# Designing a nanobody against a bacterial calcineurin-like phosphoesterase

The target is a bacterial calcineurin-like phosphoesterase domain-containing protein, possibly just one domain of it.

Target sequence: MAGRTFATGDIHGDLDALLRVEKQLPTLDRGDTLVFLGDYVDRGPSSAQVIEHLRSLPSRTPAKVVTLRGNHEDAWLRVIDQGWPEFVGPVSHGCREALESYIGKVDDPLGDALQMVLHAGAFFPLDVVKWMRSLPIYFEDEHAIYVHAGLDKDANGFLHPADTPTPAALLWQRDVEFFRSYRGKRIVFGHTVTECLPEELSSYTPDDPSDMWAGPCTIGLDTGAGKGGFLTTIELPSLKVFESR

Starting nanobody (VHH), numbered sequentially along the chain: QVQLQESGGGLVQAGGSLRLSCAASGRTFSIEAIGWFRQAPGKEREFVATVRWLSGRTVYADFVKGRFTLSRDNAKNMVYLQMNSLKPEDTAVYYCGASAWYSRRVEVEDMAYWGQGTQVTVSS

Backbone model:
């Protein structure tokens, strides 16, 4: 008998939303799995606390805990390894909020020393960097494939994550063809805010584009936590939905 | 990396029309929003219109007042701005801009990639 799986969308530093959803979950047991789809950091105020909450979660629940890499964790690893000013600089990316979650709010403009720290990702503790490097790119159980962005494709169709030659697509893609045409084993994904997905293709929320997005074989869970929206968790196979709002 | 190339600018008389095109290349599957911005001499670059790449939802600046229409063709990686009822105050360099990251309200500051710009001159 397969256990339940609870999949949670992008958190983006919104610890309050995370805790509100957690309070709604049923009592978990050793047959259960918690899957987090990535993007734990940036934008919201509590990136550091979200990271520590998730890192300690395996010791606080009997359920299996799976924390996937999101494109924001992947981007910070690139910043740390080689720099990436185009990711760090724009205000809307919320990188300053990640810095401030570790050191406290600072006045505008950032001084030269703090700019160097920000652009090097040097404010992340070493053990957090190690944790981010360890994050898997996908997870699969009998209910679904769980991935941050979606699947890549070749001339023969959409690829299983294990067969994907360039894992970056699994973290970064917003390929219209995936959302329109994918058919197969259910994919649960985050990354693209649901109000930005083709609303006519969703069977779940035709009247509320900000809600969870559900294609024939796909479930989109990025309902905008840390970005002015809310956090969504879905239970599989029941399809029961939990929201921080 | 996304590269953007504008075309379609030129000289037109007031009341006339122009159609601007923006061709996107590179990692275009990562685009979240794309659109048009303009900069008149001595002024700051300002928002004109954007479209969410996947949903097709558009937002226009108030000064457009139905005169401009934005459309996109994902298959061709193209974005178009149909400009009708042009006025001399529409004279500016028009830039295509693209973001790879969500922002609730897409602004000049959210653009990660810019084209070179195309001049639009509206004569009286």
């Amino acid at each position: 008998m397969a256990g339940r799986t609870f999949a949670t969308g992008d958190i983006h530093g919104d610890l309050d939303a995370l805790l509100r959803v957690e309070k709604q979950l049923p009592t978990l047991d050793r047959g259960d799995t918690l899957v987090f789809l990535g993007d734990y950091v940036d934008r919201g105020p509590s990136s550091a606390q979200v990271i520590e909450h998730l890192r300690s979660l395996p010791s606080r629940t009997p359920a299996k805990v799976v924390t996937l890499r999101g494109n924001h964790e992947d981007a910070w690893l690139r910043v740390i390894d080689q720099g990436w000013p185009e990711f760090v600089g724009p205000v809307s990316h919320g990188c300053r909020e990640a810095l401030e979650s570790y050191i406290g709010k600072v006045d505008d403009p950032l001084g030269d020393a703090l700019q160097m720290v920000l652009h090097a990702g040097a404010f992340f503790p070493l053990d957090v960097v190690k944790w981010m490097r360890s994050l898997p790119i996908y997870f699969e159980d009998e209910h679904a494939i769980y991935v941050h962005a979606g699947l890549d494709k070749d001339a023969n169709g959409f690829l299983h994550p294990a067969d994907t030659p360039t894992p970056a697509a699994l973290l970064w893609q917003r390929d219209v063809e995936f959302f329109r045409s994918y058919r197969g084993k259910r994919i649960v994904f985050g990354h693209t805010v649901t109000e930005c997905l083709p609303e006519e293709l969703s069977s779940y929320t035709p009247d509320d584009p900000s809600d969870m997005w559900a294609g024939p074989c796909t479930i989109g869970l990025d309902t905008g936590a840390g970005k002015g929206g809310f956090l969504t968790t879905i239970e599989l196979p029941s399809l029961k939905v939990f929201e921080s709002r | 990396q996304v590269q953007l190339q504008e075309s379609g600018g030129g000289l037109v008389q007031a009341g006339g029309s122009l159609r601007l095109s923006c061709a996107a290349s590179g990692r275009t599957f990562s685009i979240e929003a794309i659109g048009w911005f303009r900069q008149a001499p001595g002024k700051e670059r300002e928002f004109v219109a954007t479209v969410r790449w996947l949903s097709g939802r558009t937002v226009y600046a108030d000064f457009v007042k139905g005169r401009f229409t934005l459309s996109r063709d994902n298959a061709k990686n193209m974005v178009y701005l149909q400009m009708n009822s042009l006025k001399p105050e529409d004279t500016a360099v028009y830039y295509c801009g693209a973001s790879a990251w969500y922002s609730r309200r897409v602004e000049v500051e959210d653009m990660a990639y810019w084209g070179q710009g195309t001049q639009v001159t509206v004569s009286s």

All structures and outcomes here are computed predictions, and none has been checked by experiment.

## The binder loops around the target's C196

Step 1 makes two changes to the starting binder, S55F in CDR2 and R104D in CDR3. Per the model, the pair probably impairs recognition of the target. Binder S55 rests against target C196, and their backbones share a hydrogen bond, while binder R104 only grazes target E195, K227, G228 and G229. The variant has no reliable pose. Phenylalanine may crowd C196, or aspartate may be repelled by E195, but the two effects cannot be separated. The starting design remains the current lead.

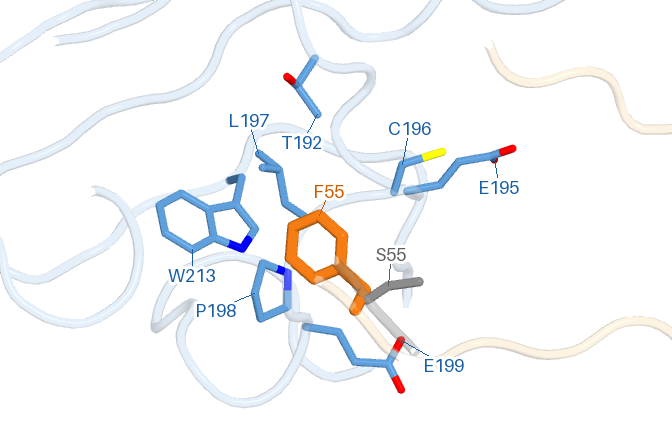
S55F laid onto the earlier design's pose near target E195, C196 and E199, with the old side chain gray, the new one orange and target residues blue. In every panel, a dashed line is a polar contact in that particular model; a bond that most other predictions lack is treated as absent in the text.

Step 2 combines R52F and S55I, both in CDR2. In comparison to the current lead, this binder shows a large predicted loss of affinity. Both original side chains lie against target C196, and the model cannot place the variant with confidence. Two greasy replacements may suit this spot poorly, given the acidic target E195 next door, though neither can be blamed individually. Both are dropped.

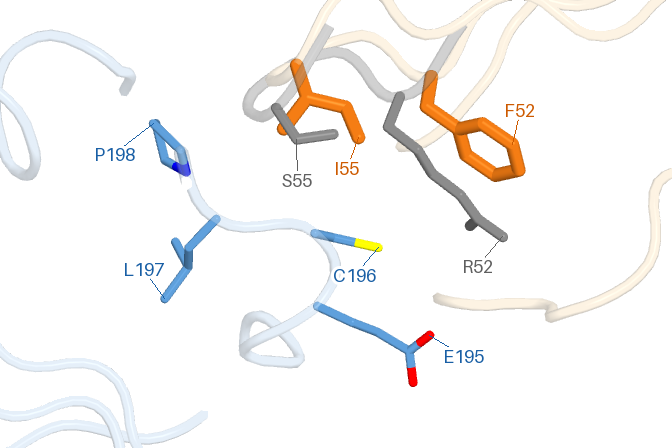
R52F and S55I beside target E195, C196, L197 and P198.

Step 3 tries R52L alone. Here the change sharply lowers predicted binding. Binder R52 has only its contact with target C196, and with leucine no dependable pose emerges. That contact hardly explains so large an effect. Arginine's reach or positive charge may matter, since leucine, like the phenylalanine before it, lacks both. R52 stays.

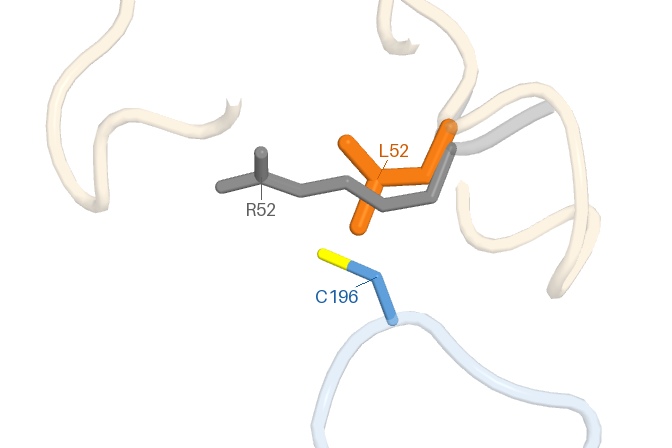
R52L next to target C196.

Step 4 pairs S55T in CDR2 with Y102R in CDR3. Per the model, these changes probably impair recognition severely. Binder Y102 lies against target V193, C196 and K227, hydrogen-bonds to target E195 and uses its backbone to bond with target R43. The variant's placement is uncertain. Threonine adds only a methyl group beside C196, whereas arginine trades an aromatic ring for a flexible cation, but this step cannot apportion the loss. Neither is kept.

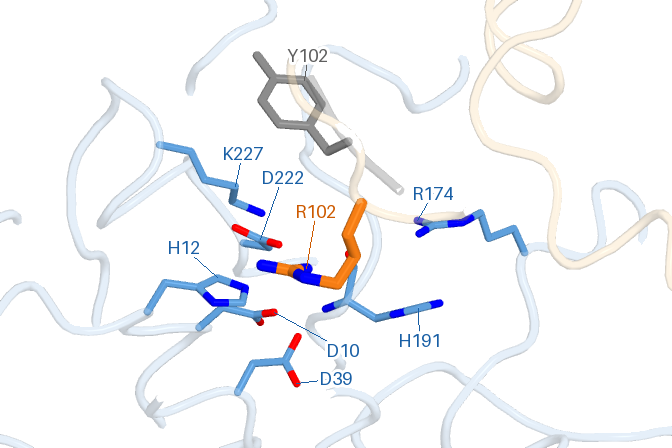
Y102R laid onto the earlier design's pose, with target D10, H12, D39, R174, H191, D222 and K227.

## Contacts with the target's S92, R174 and E199

Step 5 introduces D110H in CDR3. In comparison to the current lead, the binder shows essentially no change in predicted affinity. Histidine hydrogen-bonds to target S92 just as aspartate does. A serine hydroxyl can pair with either, which suggests that a negative charge is unnecessary here. With nothing gained, the lead keeps D110.

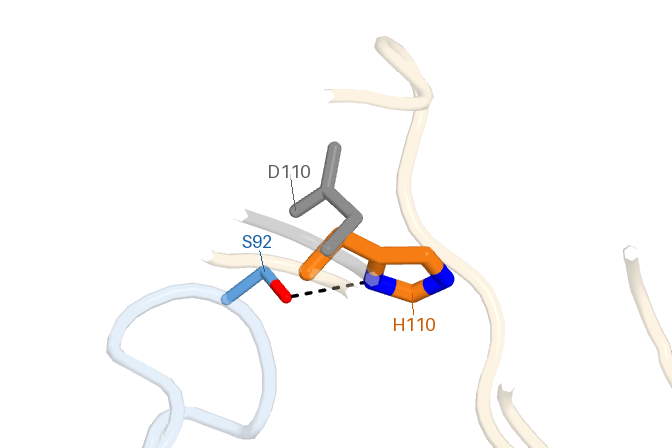
D110H beside target S92.

Step 6 makes E32D in CDR1 and A100P in CDR3. Here the two changes together raise predicted binding. Binder position 32 still leans on target R174, now with a shorter acidic side chain, and the backbone at binder position 100 keeps its hydrogen bond to that same arginine. These unchanged contacts do not explain the gain. Proline might stiffen CDR3, or aspartate might sit better against the positive charge, but neither is tested alone. Both are carried into the new current lead.

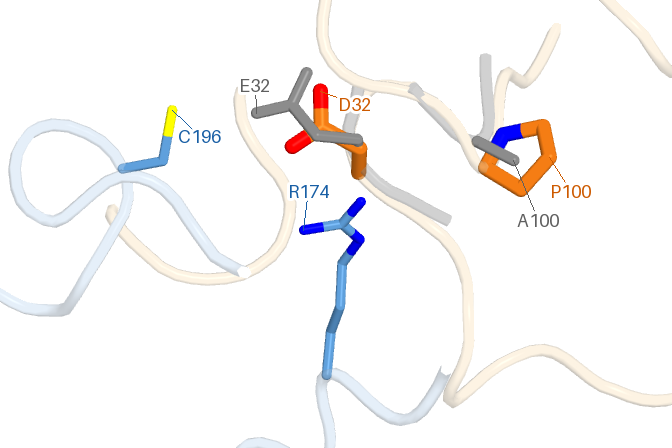
E32D and A100P with target R174 and C196.

Step 7 combines R57N in CDR2 with E109F in CDR3. Per the model, the combination probably does serious harm to recognition. Binder R57 forms a salt bridge with target E199 and a hydrogen bond to the backbone of target E195, whereas binder E109 merely brushes target P90. No trustworthy pose results. Short, neutral asparagine cannot form that salt bridge, a plausible cause, although the phenylalanine may contribute too. The lead is unchanged.

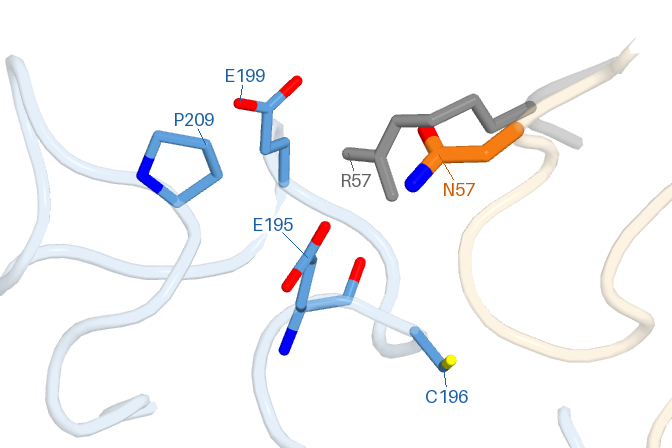
R57N laid onto the earlier design's pose near target E195, C196, E199 and P209.

Step 8 tests S103E in CDR3. In comparison to the current lead, the binder carrying it shows a steep drop in predicted affinity. Binder S103 scarcely reaches target S92, yet with glutamate the model finds no convincing arrangement of the complex. So faint a contact does not account for the result; perhaps the loop has no room for a longer, charged side chain. The change is discarded.

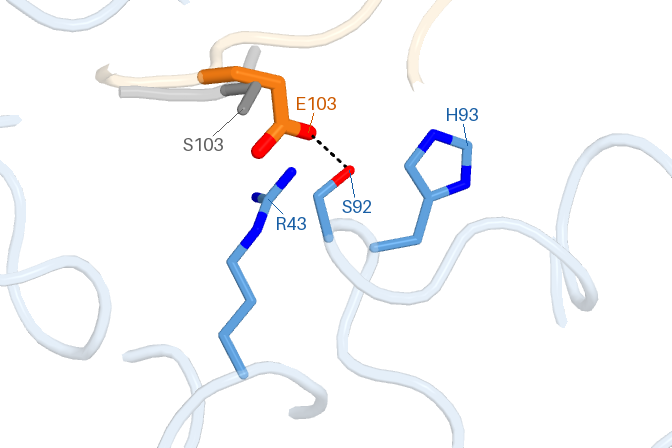
S103E near target R43, S92 and H93.

Step 9 tries S103P at the same position. Here proline also lowers predicted binding greatly. The light touch on target S92 again gives way to an unresolved pose. Proline is compact and uncharged, so bulk and charge cannot be the whole story. Taken together, the two variants suggest that serine supports the shape of CDR3, perhaps through its hydroxyl or the backbone geometry it allows. S103 stays.

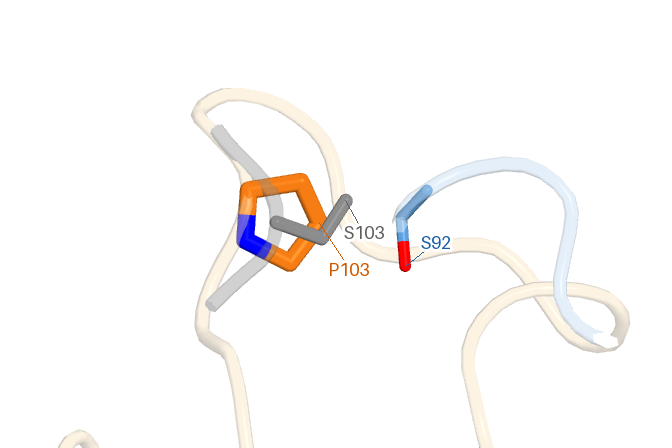
S103P next to target S92.

## CDR3 and the target's aromatic residues

Step 10 makes W101F in CDR3. Per the model, it probably enhances recognition of the target. In the current lead, binder W101 nestles against target W84, E86, H93 and W172. Phenylalanine keeps W84, H93 and W172 and exchanges E86 for F87, so the smaller ring may fit this aromatic cluster better.

The rest of the interface shifts too. Binder F29 gains target A169 and loses target D175, and binder R27 comes close to the like-charged target R78. Binder R52 loses its contact with target C196, and binder S55 loses its backbone hydrogen bond to that residue, so neither interaction appears indispensable. F101 joins the current lead.

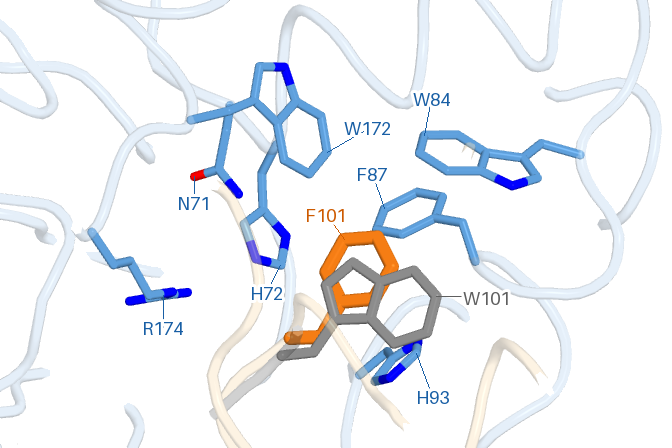
W101F among target H72, W84, F87, H93 and W172.

Step 11 revisits binder position 100 with P100I. In comparison to the current lead, the binder shows a gain in predicted affinity. The backbone hydrogen bond to target R174 persists, and isoleucine adds a contact with target W84, whose broad ring is a natural partner for a branched hydrocarbon. Binder R52 and S55 recover their lost interactions with target C196, and binder R27 no longer sits near target R78. The gain plausibly reflects both the added packing and this reseating, and it suggests that proline's rigidity is not required. I100 is carried forward.

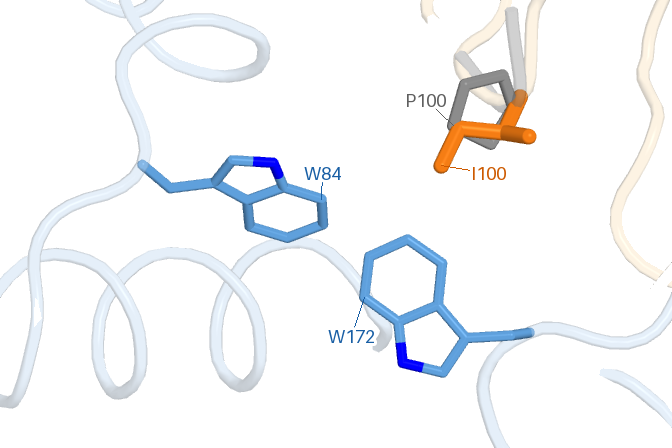
P100I beside target W84 and W172.

## The target's V91, E199 and K227

Step 12 introduces two tyrosines, R57Y in CDR2 and D110Y in CDR3. Here the pair markedly lowers predicted binding. Binder Y57 makes no lasting contact with the target, giving up arginine's salt bridge to E199 and hydrogen bond to the E195 backbone. Binder Y110 lies against target V91 and S92 but loses the hydrogen bond to S92, and framework residue N74 of the binder parts from target V176. Both variants lacking R57 fare badly, which points toward its charge pairing, although each carries a second change. Neither tyrosine is kept.

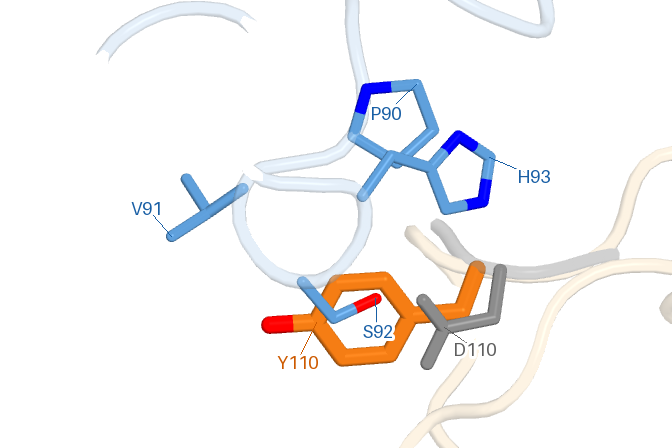
D110Y near target P90, V91, S92 and H93.

Step 13 tests Y102S in CDR3. Per the model, it probably weakens recognition a great deal. In the current lead, the ring of binder Y102 is packed against target R43, V193, C196 and K227. Serine preserves the backbone hydrogen bond to R43 but none of this packing. Binder R57 also loses its salt bridge with target E199, and binder R104 its hydrogen bond to the backbone of target K227. The ring seems to fill a space and steady the contacts around it. Y102 stays.

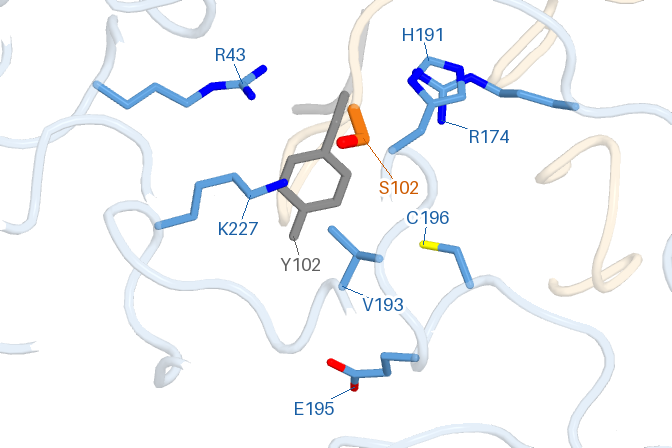
Y102S with target R43, V193, E195, C196 and K227.

Step 14 makes Y102R, this time alone. In comparison to the current lead, the binder shows a large predicted loss of affinity. Tyrosine's contacts give way to a complex that the model cannot settle. Arginine is long but lacks the aromatic ring, and its charge may be unwelcome between target R43 and K227. This change could therefore account for the loss in step 4 without any help from S55T. It is not adopted.

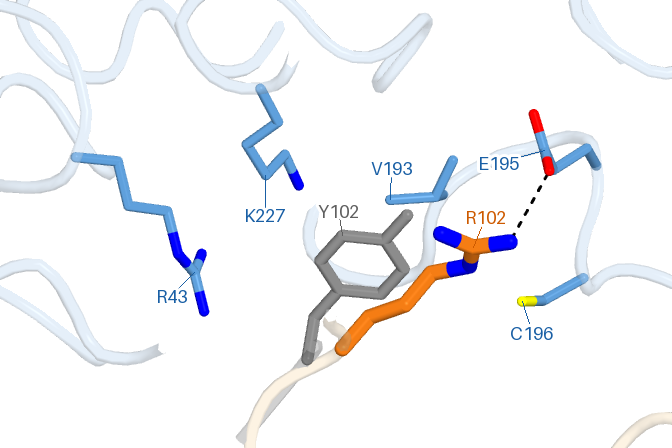
Y102R among target R43, V193, E195, C196 and K227.

## The overall interface

The best design is the lead from step 11, which differs from the start by E32D, A100I and W101F. It is predicted to bind far better than the starting nanobody, and its interface is modelled with confidence.

Final sequence: QVQLQESGGGLVQAGGSLRLSCAASGRTFSIDAIGWFRQAPGKEREFVATVRWLSGRTVYADFVKGRFTLSRDNAKNMVYLQMNSLKPEDTAVYYCGASIFYSRRVEVEDMAYWGQGTQVTVSS

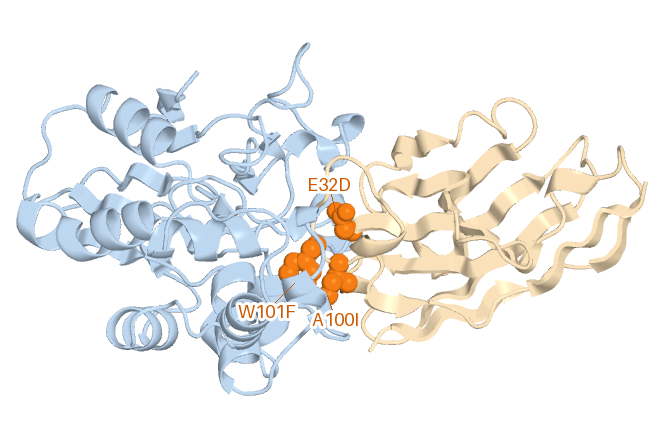
The whole final complex, with the target pale blue, the binder pale orange and the side chains that differ from the start as orange spheres.

The predictions favor a CDR3 with three adjacent, well-packed side chains. Binder position 100 suits a branched hydrophobe against target W84, with its backbone bonded to target R174. Position 101 prefers phenylalanine to tryptophan among target A75, W84, F87, H93 and W172. Position 102 does best with tyrosine between target R43, V193, C196 and K227. Further along, position 110 accepts either aspartate or histidine as a partner for target S92.

In CDR2, the predictions favor keeping arginine at 52, beside target C196, and probably at 57, facing target E199. Serine is the cautious choice at 55, though it is never changed alone. Binder F29, D32 and L54 surround target R174, and the binder's L54 and N74 meet target V176; of these, only position 32 is varied, and only alongside another change.

The changes to avoid, according to the model, are hydrophobic replacements for binder R52, removal of the charge on R57, serine or arginine in place of Y102, and glutamate or proline in place of S103, a residue that appears to matter despite hardly meeting the target.